# Reading an antibody interface with NikR

Our target was the C-terminal nickel-binding domain of a bacterial NikR transcription factor.

Target sequence: MEERAVGVIAIIIRDRSETANLVNETLAPFADMIIGRMGLPYHERNLNLITLMVDATTDRIGALTGKIGMIEGVTVKSTLAKL

Starting antibody Fv, with heavy (H:) and light (L:) chains each numbered sequentially: VH: EVQLVESGGGLVQPGGSLRLSCAASGFTLSEYLMNWVRQAPGKGLEWVGEIIPSKDKDTTHYAESVKGRFTISRDDSKNSLYLQMNSLKTEDTAVYYCARARGGYSDYYVYFLGLDPWGQGTTVTVSS VL: DIVMTQTPLSLSVTPGQPASISCKSSQSELNENFSRYLNWVLQKPGQSPQRLIYEASKRFSGVPDRFSGSGSGTDFTLKISRVEAEDVGVYYCMQWGLFLTFGQGTKLEIK

Modelled complex:
Amino acid sequence: MEERAVGVIAIIIRDRSETANLVNETLAPFADMIIGRMGLPYHERNLNLITLMVDATTDRIGALTGKIGMIEGVTVKSTLAKL
Amino acid sequence: EVQLVESGGGLVQPGGSLRLSCAASGFTLSEYLMNWVRQAPGKGLEWVGEIIPSKDKDTTHYAESVKGRFTISRDDSKNSLYLQMNSLKTEDTAVYYCARARGGYSDYYVYFLGLDPWGQGTTVTVSS
Amino acid sequence: DIVMTQTPLSLSVTPGQPASISCKSSQSELNENFSRYLNWVLQKPGQSPQRLIYEASKRFSGVPDRFSGSGSGTDFTLKISRVEAEDVGVYYCMQWGLFLTFGQGTKLEIK
């Protein structure tokens, strides 16, 4: 059963260039499910913030968030509405 | 019924090549991350690689033990996944499974719901 | 790369007795998501692997309640409260992340 969801994925990255690069590399294969994106380097707290707006099956969203969330120095959370 | 069926296994000499197939039924293969997992005789499960489908270009990742020698691909018209194995070594002797990655969502978290289904496997023997 | 280390690698249990299997991740920094992506699978003799536990502690449909998972951080445990003959097989923890990683497996036998 293919459940689809639309929503927001919040990604918080501790300010390390290699971590931010790895996050971006990990996101690239999933570009077709990302309907919007905002990134902000937040130098005052040594963080990078990324917000994704996504439209995809929960299977694909799970794959993405699991890959990102297991990177050291990265916190990922999502708020999704099932369609 | 959701199902995966592997085929193409056999006996091959070291240095040879073999192509495994994985036919999917009951779901659209291009909507899922697919994995190859192998199991050498008497040994544990070992991840071989994955394919992340995309409208533009699929992304593949491989275990270090097979990188450069194995290639994962798919054919949407046949709803099938492939593993091209080149420069085979005796250490590649194993049962090869294809498996579908699953995810779920609850409240504010997304879960990995494991691999489901698995195929029944196809045996590759690399021996002189 | 993440390495998942299982202990013990082999376990022989009298029917009706409990069993406990440990799985430890090599990741040094705690991540609140580790348990969300931690699964346990069972491979019975001659069969393909089958799902047991997701999110470290939640049973898949059809899995008997004598199976329970627990743990947080980098340490996870699968327990079987009363081992039955049908529980024979090899148990793997499995971690989703950048790549998919299996523990070495724990072979459960009936004594």
């Amino acid at each position: 059963m293919e459940e689809r969801a639309v929503g927001v994925i919040a990604i918080i990255i501790r300010d390390r260039s290699e971590t931010a690069n790895l996050v971006n590399e990990t996101l690239a294969p999933f570009a077709d499910m990302i309907i919007g994106r905002m990134g902000l380097p937040y130098h005052e707290r040594n963080l990078n913030l990324i917000t994704l707006m996504v439209d995809a099956t929960t299977d694909r969203i799970g794959a993405l968030t699991g890959k990102i969330g297991m990177i050291e120095g990265v916190t990922v959370k999502s708020t999704l509405a099932k369609l | 019924e959701v199902q995966l069926v592997e085929s193409g296994g056999g006996l091959v000499q070291p240095g040879g090549s073999l192509r495994l197939s994985c036919a999917a039924s009951g779901f659209t293969l291009s909507e899922y991350l697919m994995n190859w997992v192998r199991q050498a005789p008497g040994k544990g499960l070992e991840w071989v690689g994955e394919i992340i489908p995309s409208k533009d270009k699929d992304t593949t990742h491989y275990a270090e033990s097979v990188k450069g020698r194995f290639t994962i691909s798919r054919d949407d018209s046949k709803n099938s996944l492939y593993l091209q194995m080149n420069s085979l070594k005796t250490e590649d002797t194993a049962v090869y499974y294809c498996a579908r990655a699953r995810g779920g969502y609850s409240d504010y978290y997304v879960y990995f719901l494991g691999l489901d289904p698995w195929g029944q496997g196809t045996t590759v023997t690399v021996s002189s | 790369d993440i390495v998942m280390t299982q202990t013990p690698l082999s376990l022989s249990v009298t029917p009706g007795q409990p069993a406990s299997i440990s799985c430890k991740s090599s990741q040094s920094e705690l991540n609140e998501n580790f348990s969300r992506y931690l699964n346990w699978v069972l491979q019975k003799p001659g069969q393909s692997p089958q799902r047991l536990i997701y999110e470290a502690s939640k049973r898949f449909s059809g899995v008997p309640d004598r199976f329970s998972g627990s743990g947080s951080g980098t340490d996870f445990t699968l327990k079987i409260s009363r081992v039955e003959a049908e529980d024979v097989g090899v148990y793997y923890c499995m971690q989703w992340g950048l790549f998919l990683t299996f523990g070495q497996g724990t072979k459960l036998e009936i004594k």

Every structure, and every gain, loss or tie in binding, was computed rather than measured.

## The first loops and the central helix

We began with two mutations, H:glutamate 31 to aspartate and L:glutamate 29 to tyrosine. There was reason to expect weaker binding, so the start remained the incumbent. H:Asp31 escaped the like charge of target Glu2, but L:Tyr29 gave up a salt bridge to target Arg14 and lay against Met70. H:Gly103 and H:Tyr105 also lost their hold on target Thr58. Neither mutation could be blamed alone.

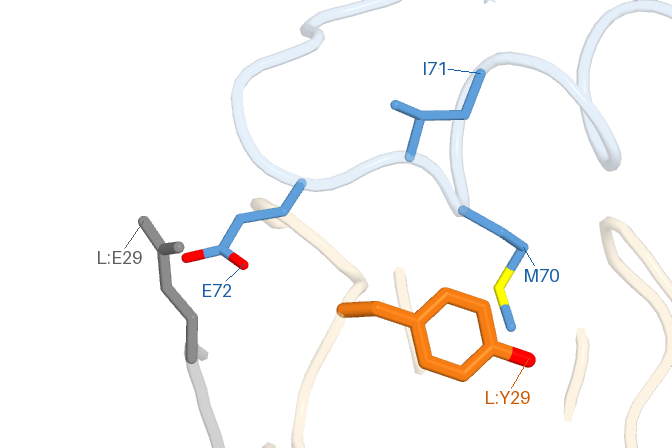
L:glutamate 29 to tyrosine near target Met70 and Glu72, with the old side chain overlaid in gray, the new in orange and the target in blue. Here and below, any dashes link polar atoms that lie close in one sampled model; a bond that most other predictions lack is treated as absent in the text.

Next came H:valine 110 to phenylalanine with L:tryptophan 96 to phenylalanine. The pair enhanced predicted affinity and was carried forward. H:Phe110 kept valine's contacts with Ile61, Gly62 and Thr65 on the target's central helix, and reached Ser78 and Leu80 on a strand. L:Phe96 stayed against the helix but lost a hydrogen bond to the backbone of target Ala63. Better filling between helix and strand may have outweighed that loss, though the mutations were not separated. The same Thr58 contacts vanished as before, so they were apparently dispensable.

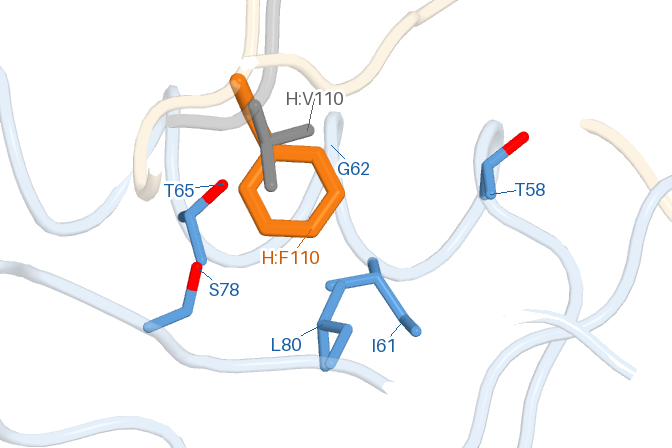
H:valine 110 to phenylalanine among target Ile61, Gly62, Thr65, Ser78 and Leu80.

The third step took L:glutamate 29 to tyrosine alone. Our model estimated little change in binding, and the incumbent stayed. Tyrosine hydrogen bonded to the target backbone at Met70 and Glu72. This time the glutamate had no Arg14 salt bridge to lose.

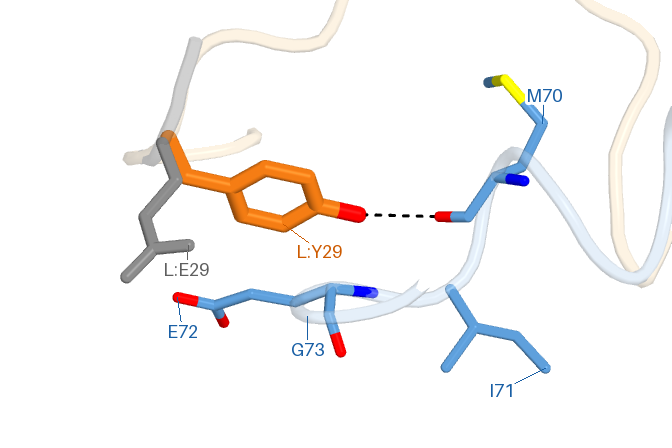
L:glutamate 29 to tyrosine beside target Met70 through Gly73.

If L:glutamate 29 to lysine were made instead, binding would probably be untouched, so glutamate remained. Lysine turned repulsion from target Glu72 into a salt bridge but approached target Arg16, perhaps trading one unfavorable charge for another.

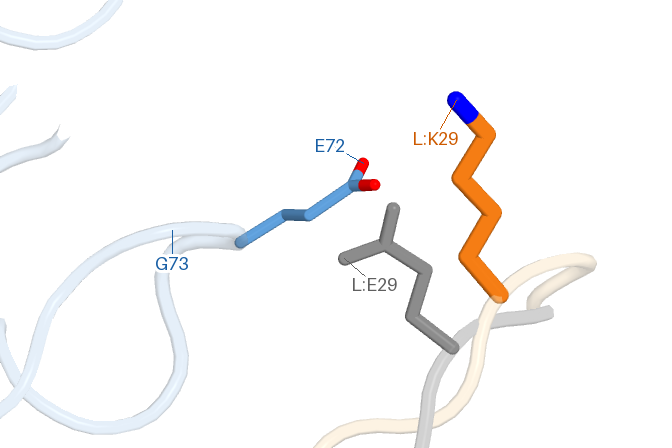
L:glutamate 29 to lysine beside target Glu72 and Gly73.

## Along the central helix

We then paired H:threonine 28 to arginine with H:proline 53 to glycine. There was reason to expect neither stronger nor weaker binding, and neither was kept. Either residue at H:28 only grazed target Glu2, while the hydrogen bond from H:53 to target Arg60 used the binder's backbone, which glycine could also supply.

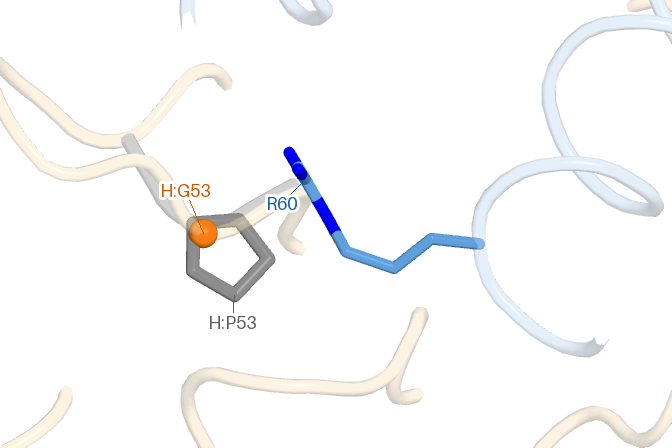
H:proline 53 to glycine beside target Arg60.

The L:leucine 98 to glutamate substitution reduced predicted affinity and was dropped. Leucine, in the third light loop, had nestled among target Leu22, Thr26, Lys67 and Ile71. Glutamate retained only the backbone hydrogen bond to Lys67, suggesting that this largely nonpolar patch suited a charge poorly.

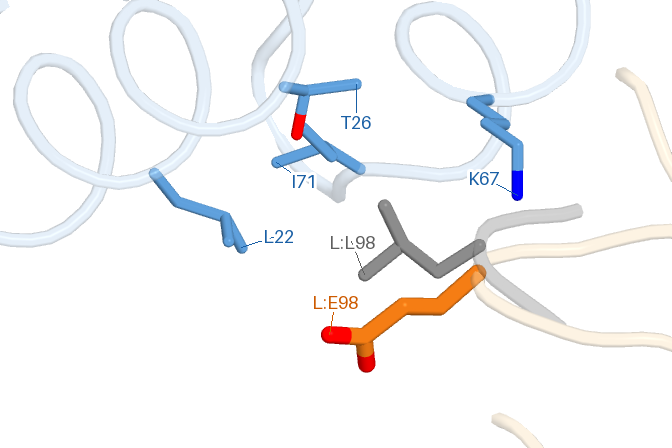
L:leucine 98 to glutamate near target Leu22, Thr26, Lys67 and Ile71.

For H:glycine 103 to glutamine, our model estimated a large boost in binding, giving a new incumbent. Glycine, in the third heavy loop, had offered just a backbone hydrogen bond to target Asp59. Glutamine kept it and laid a side chain across Asp59, Gly62 and Ala63, where the small helix residues presumably left room. New hydrogen bonds from L:Gln27 and L:Ser28 to target Met70 and Glu72 may also have helped.

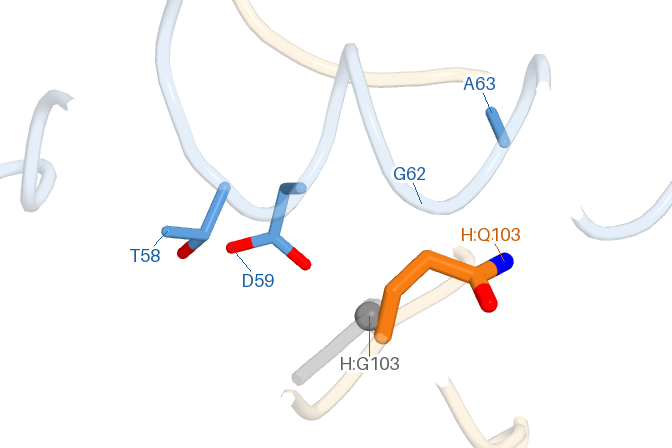
H:glycine 103 to glutamine beside target Asp59, Gly62 and Ala63.

Next door, if H:arginine 102 to leucine were made, binding would probably be compromised, so arginine stayed. It had rested against target Asp59 and formed a salt bridge with it. Leucine, shorter and uncharged, scarcely reached that residue.

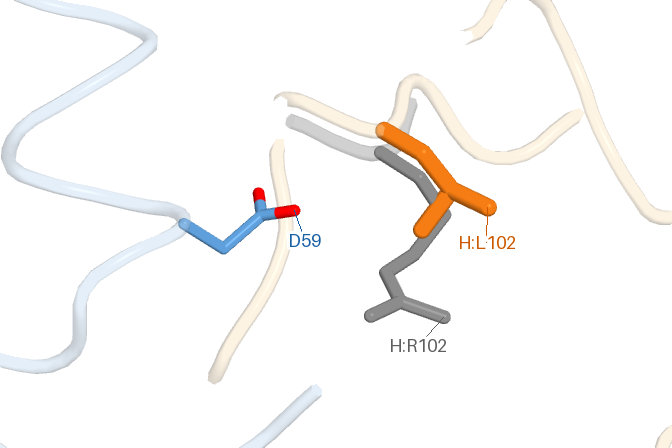
H:arginine 102 to leucine near target Asp59.

The following step combined H:leucine 33 to valine with H:arginine 102 to lysine. There was reason to expect similar binding, and the incumbent held. Lysine preserved the salt bridge to target Asp59, while either residue at H:33 only brushed the helix. Positive charge at H:102 seemed to matter more than arginine's particular shape.

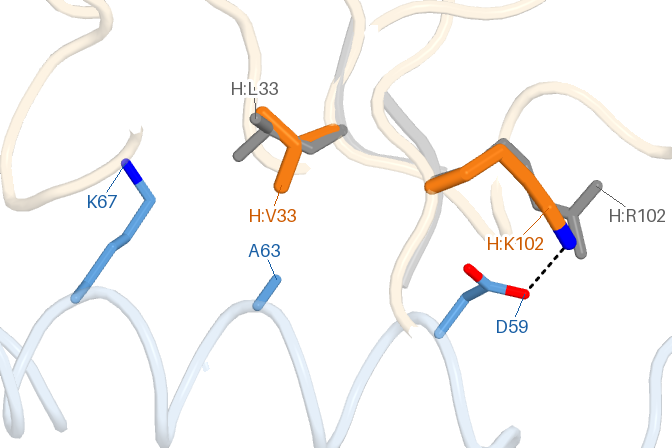
H:arginine 102 to lysine and H:leucine 33 to valine near target Asp59, Ala63 and Lys67.

## The light-chain rim

The L:glutamate 29 to arginine substitution was neutral for predicted affinity and was not retained. In this incumbent, glutamate again formed a salt bridge with target Arg14, plus hydrogen bonds to Glu72 and Gly73. Arginine merely leaned on Glu72, and the neighboring bonds from L:Gln27 and L:Ser28 disappeared. These polar contacts apparently added little, perhaps because water competed for them.

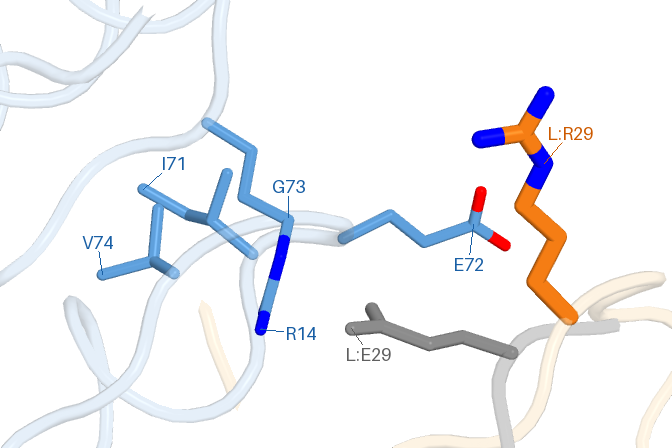
L:glutamate 29 to arginine near target Arg14, Glu72 and Gly73.

Our model estimated that L:phenylalanine 99 to leucine left binding about the same, so phenylalanine stayed. The ring had only skimmed target Lys67, and leucine made no lasting contact. Hydrogen bonds gained elsewhere brought no evident benefit.

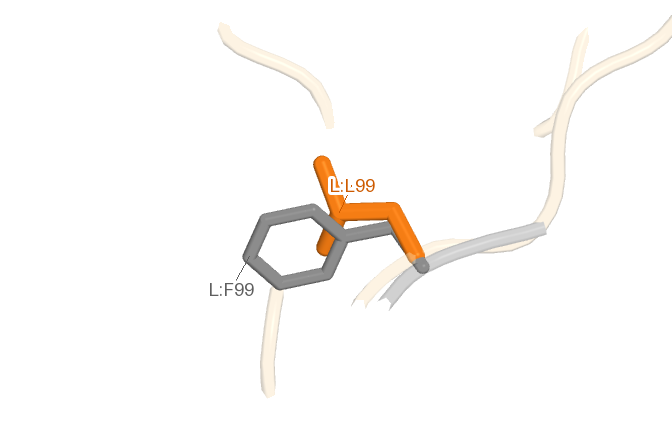
L:phenylalanine 99 to leucine, with no target residue close enough to draw.

## The third loops against helix and strand

If H:phenylalanine 110 to tyrosine were made, binding would probably suffer, and we kept phenylalanine. Both rings touched target Thr58, Ile61, Gly62, Thr65 and Leu80, so the contacts did not explain the difference. One possibility was the cost of burying a hydroxyl without a partner.

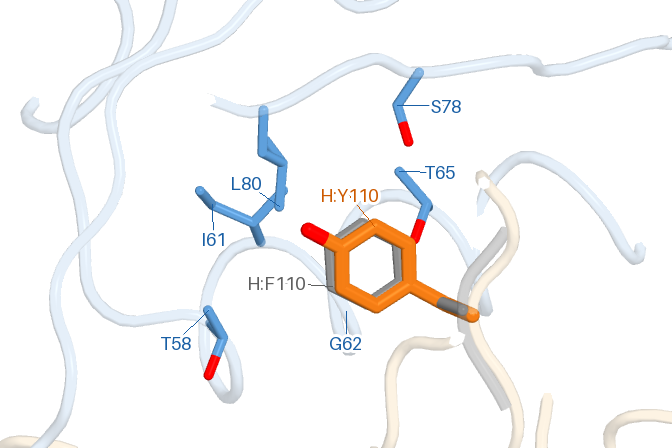
H:phenylalanine 110 to tyrosine among target Thr58, Ile61, Thr65 and Leu80.

Then came H:leucine 33 to glutamine with H:arginine 102 to tyrosine. There was reason to expect much weaker binding, and both were discarded. Tyrosine lost the salt bridge to target Asp59, as leucine had, while H:Gln33 made only glancing contact with the helix. The missing charge probably contributed, but its share of the damage was unresolved.

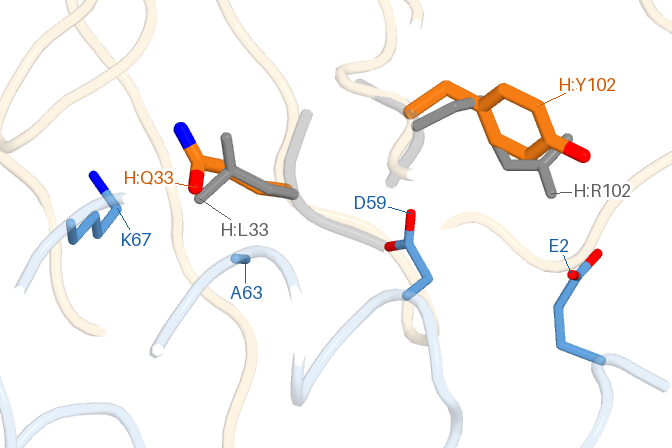
H:arginine 102 to tyrosine and H:leucine 33 to glutamine near target Asp59, Ala63 and Lys67.

The L:glutamine 95 to tyrosine substitution lowered modelled affinity and was set aside. Both side chains lay against target Met70. The L:Gln27 and L:Ser28 hydrogen bonds disappeared, but that loss had been tolerated earlier, leaving the cause unclear.

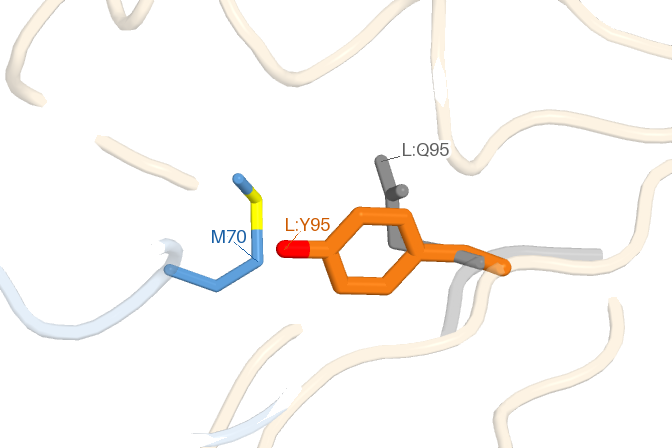
L:glutamine 95 to tyrosine beside target Met70.

Our model estimated that H:glutamine 103 to phenylalanine boosted binding, and this variant became the incumbent. The ring covered the same target residues, Asp59, Gly62 and Ala63, and the backbone hydrogen bond survived. A flat, nonpolar face plausibly suited that stretch of helix better. H:Leu33 also regained target Ala63, and H:Tyr105 engaged target Ser78.

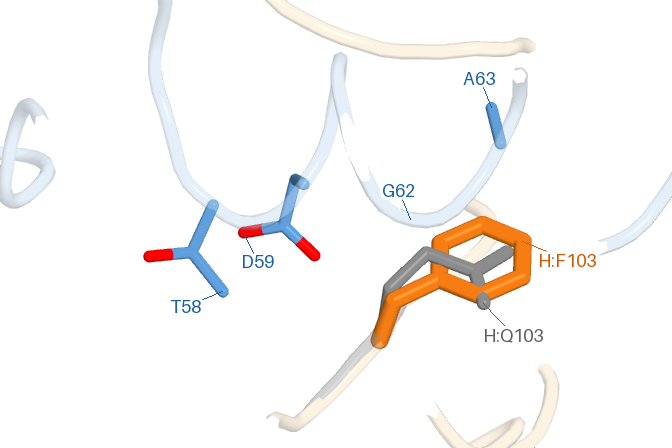
H:glutamine 103 to phenylalanine beside target Asp59, Gly62 and Ala63.

If H:arginine 102 to lysine and L:glycine 97 to leucine were made together, binding would probably be severely compromised, so neither was adopted. Lysine still paired with target Asp59 and had been tolerated in another combination, which cast suspicion on L:Leu97. Glycine had sat lightly against target Gly66, Lys67 and Met70, whereas leucine pressed on Met70, and L:Leu98 lost target Leu22. The added bulk may have displaced the loop, though no step isolated it.

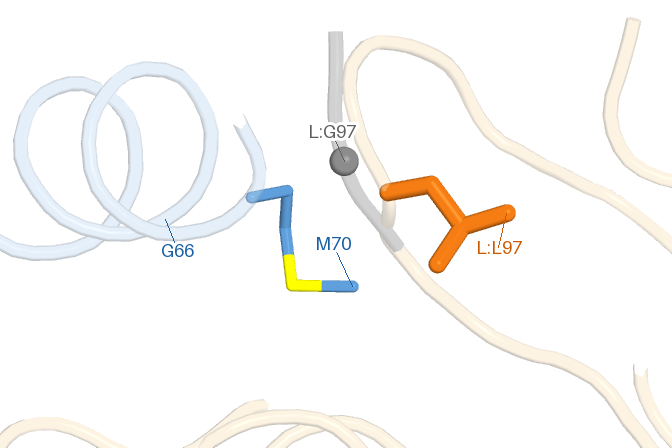
L:glycine 97 to leucine near target Gly66 and Met70.

With H:tyrosine 108 to glycine, there was reason to expect roughly unchanged binding, and tyrosine stayed. The hydrogen bond to target Ser78 joined backbone to backbone and survived removal of the ring.

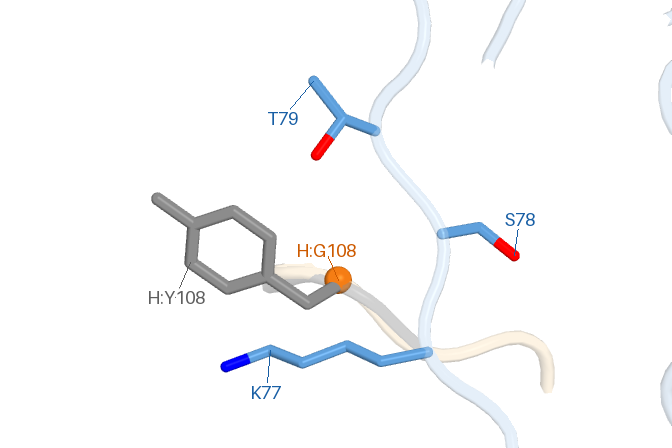
H:tyrosine 108 to glycine beside target Lys77, Ser78 and Thr79.

## The whole interface

The best design carried H:Phe103, H:Phe110 and L:Phe96. It was predicted to bind far better than the start, with a confidently modelled interface.

Final sequence: VH: EVQLVESGGGLVQPGGSLRLSCAASGFTLSEYLMNWVRQAPGKGLEWVGEIIPSKDKDTTHYAESVKGRFTISRDDSKNSLYLQMNSLKTEDTAVYYCARARFGYSDYYFYFLGLDPWGQGTTVTVSS VL: DIVMTQTPLSLSVTPGQPASISCKSSQSELNENFSRYLNWVLQKPGQSPQRLIYEASKRFSGVPDRFSGSGSGTDFTLKISRVEAEDVGVYYCMQFGLFLTFGQGTKLEIK

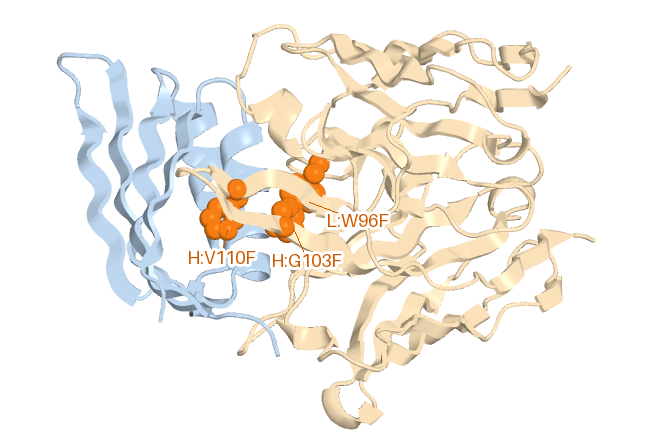
The final complex, with the target in pale blue, the binder in pale orange and side chains that differ from the start as orange spheres.

So what did this target want? The predictions favored nonpolar coverage of its central helix: phenylalanine at H:103 over target Gly62 and Ala63, phenylalanine at H:110 between helix and strand, and leucine at L:98 against target Leu22 and Ile71. They also favored a positive side chain at H:102, facing target Asp59. L:Phe96 came along without a separate test, while L:29, L:99 and H:108 tolerated change.

They argued against removing the charge at H:102, putting an acid at L:98, or placing tyrosine at H:110 or L:95. More tentatively, they favored keeping L:97 as small as glycine.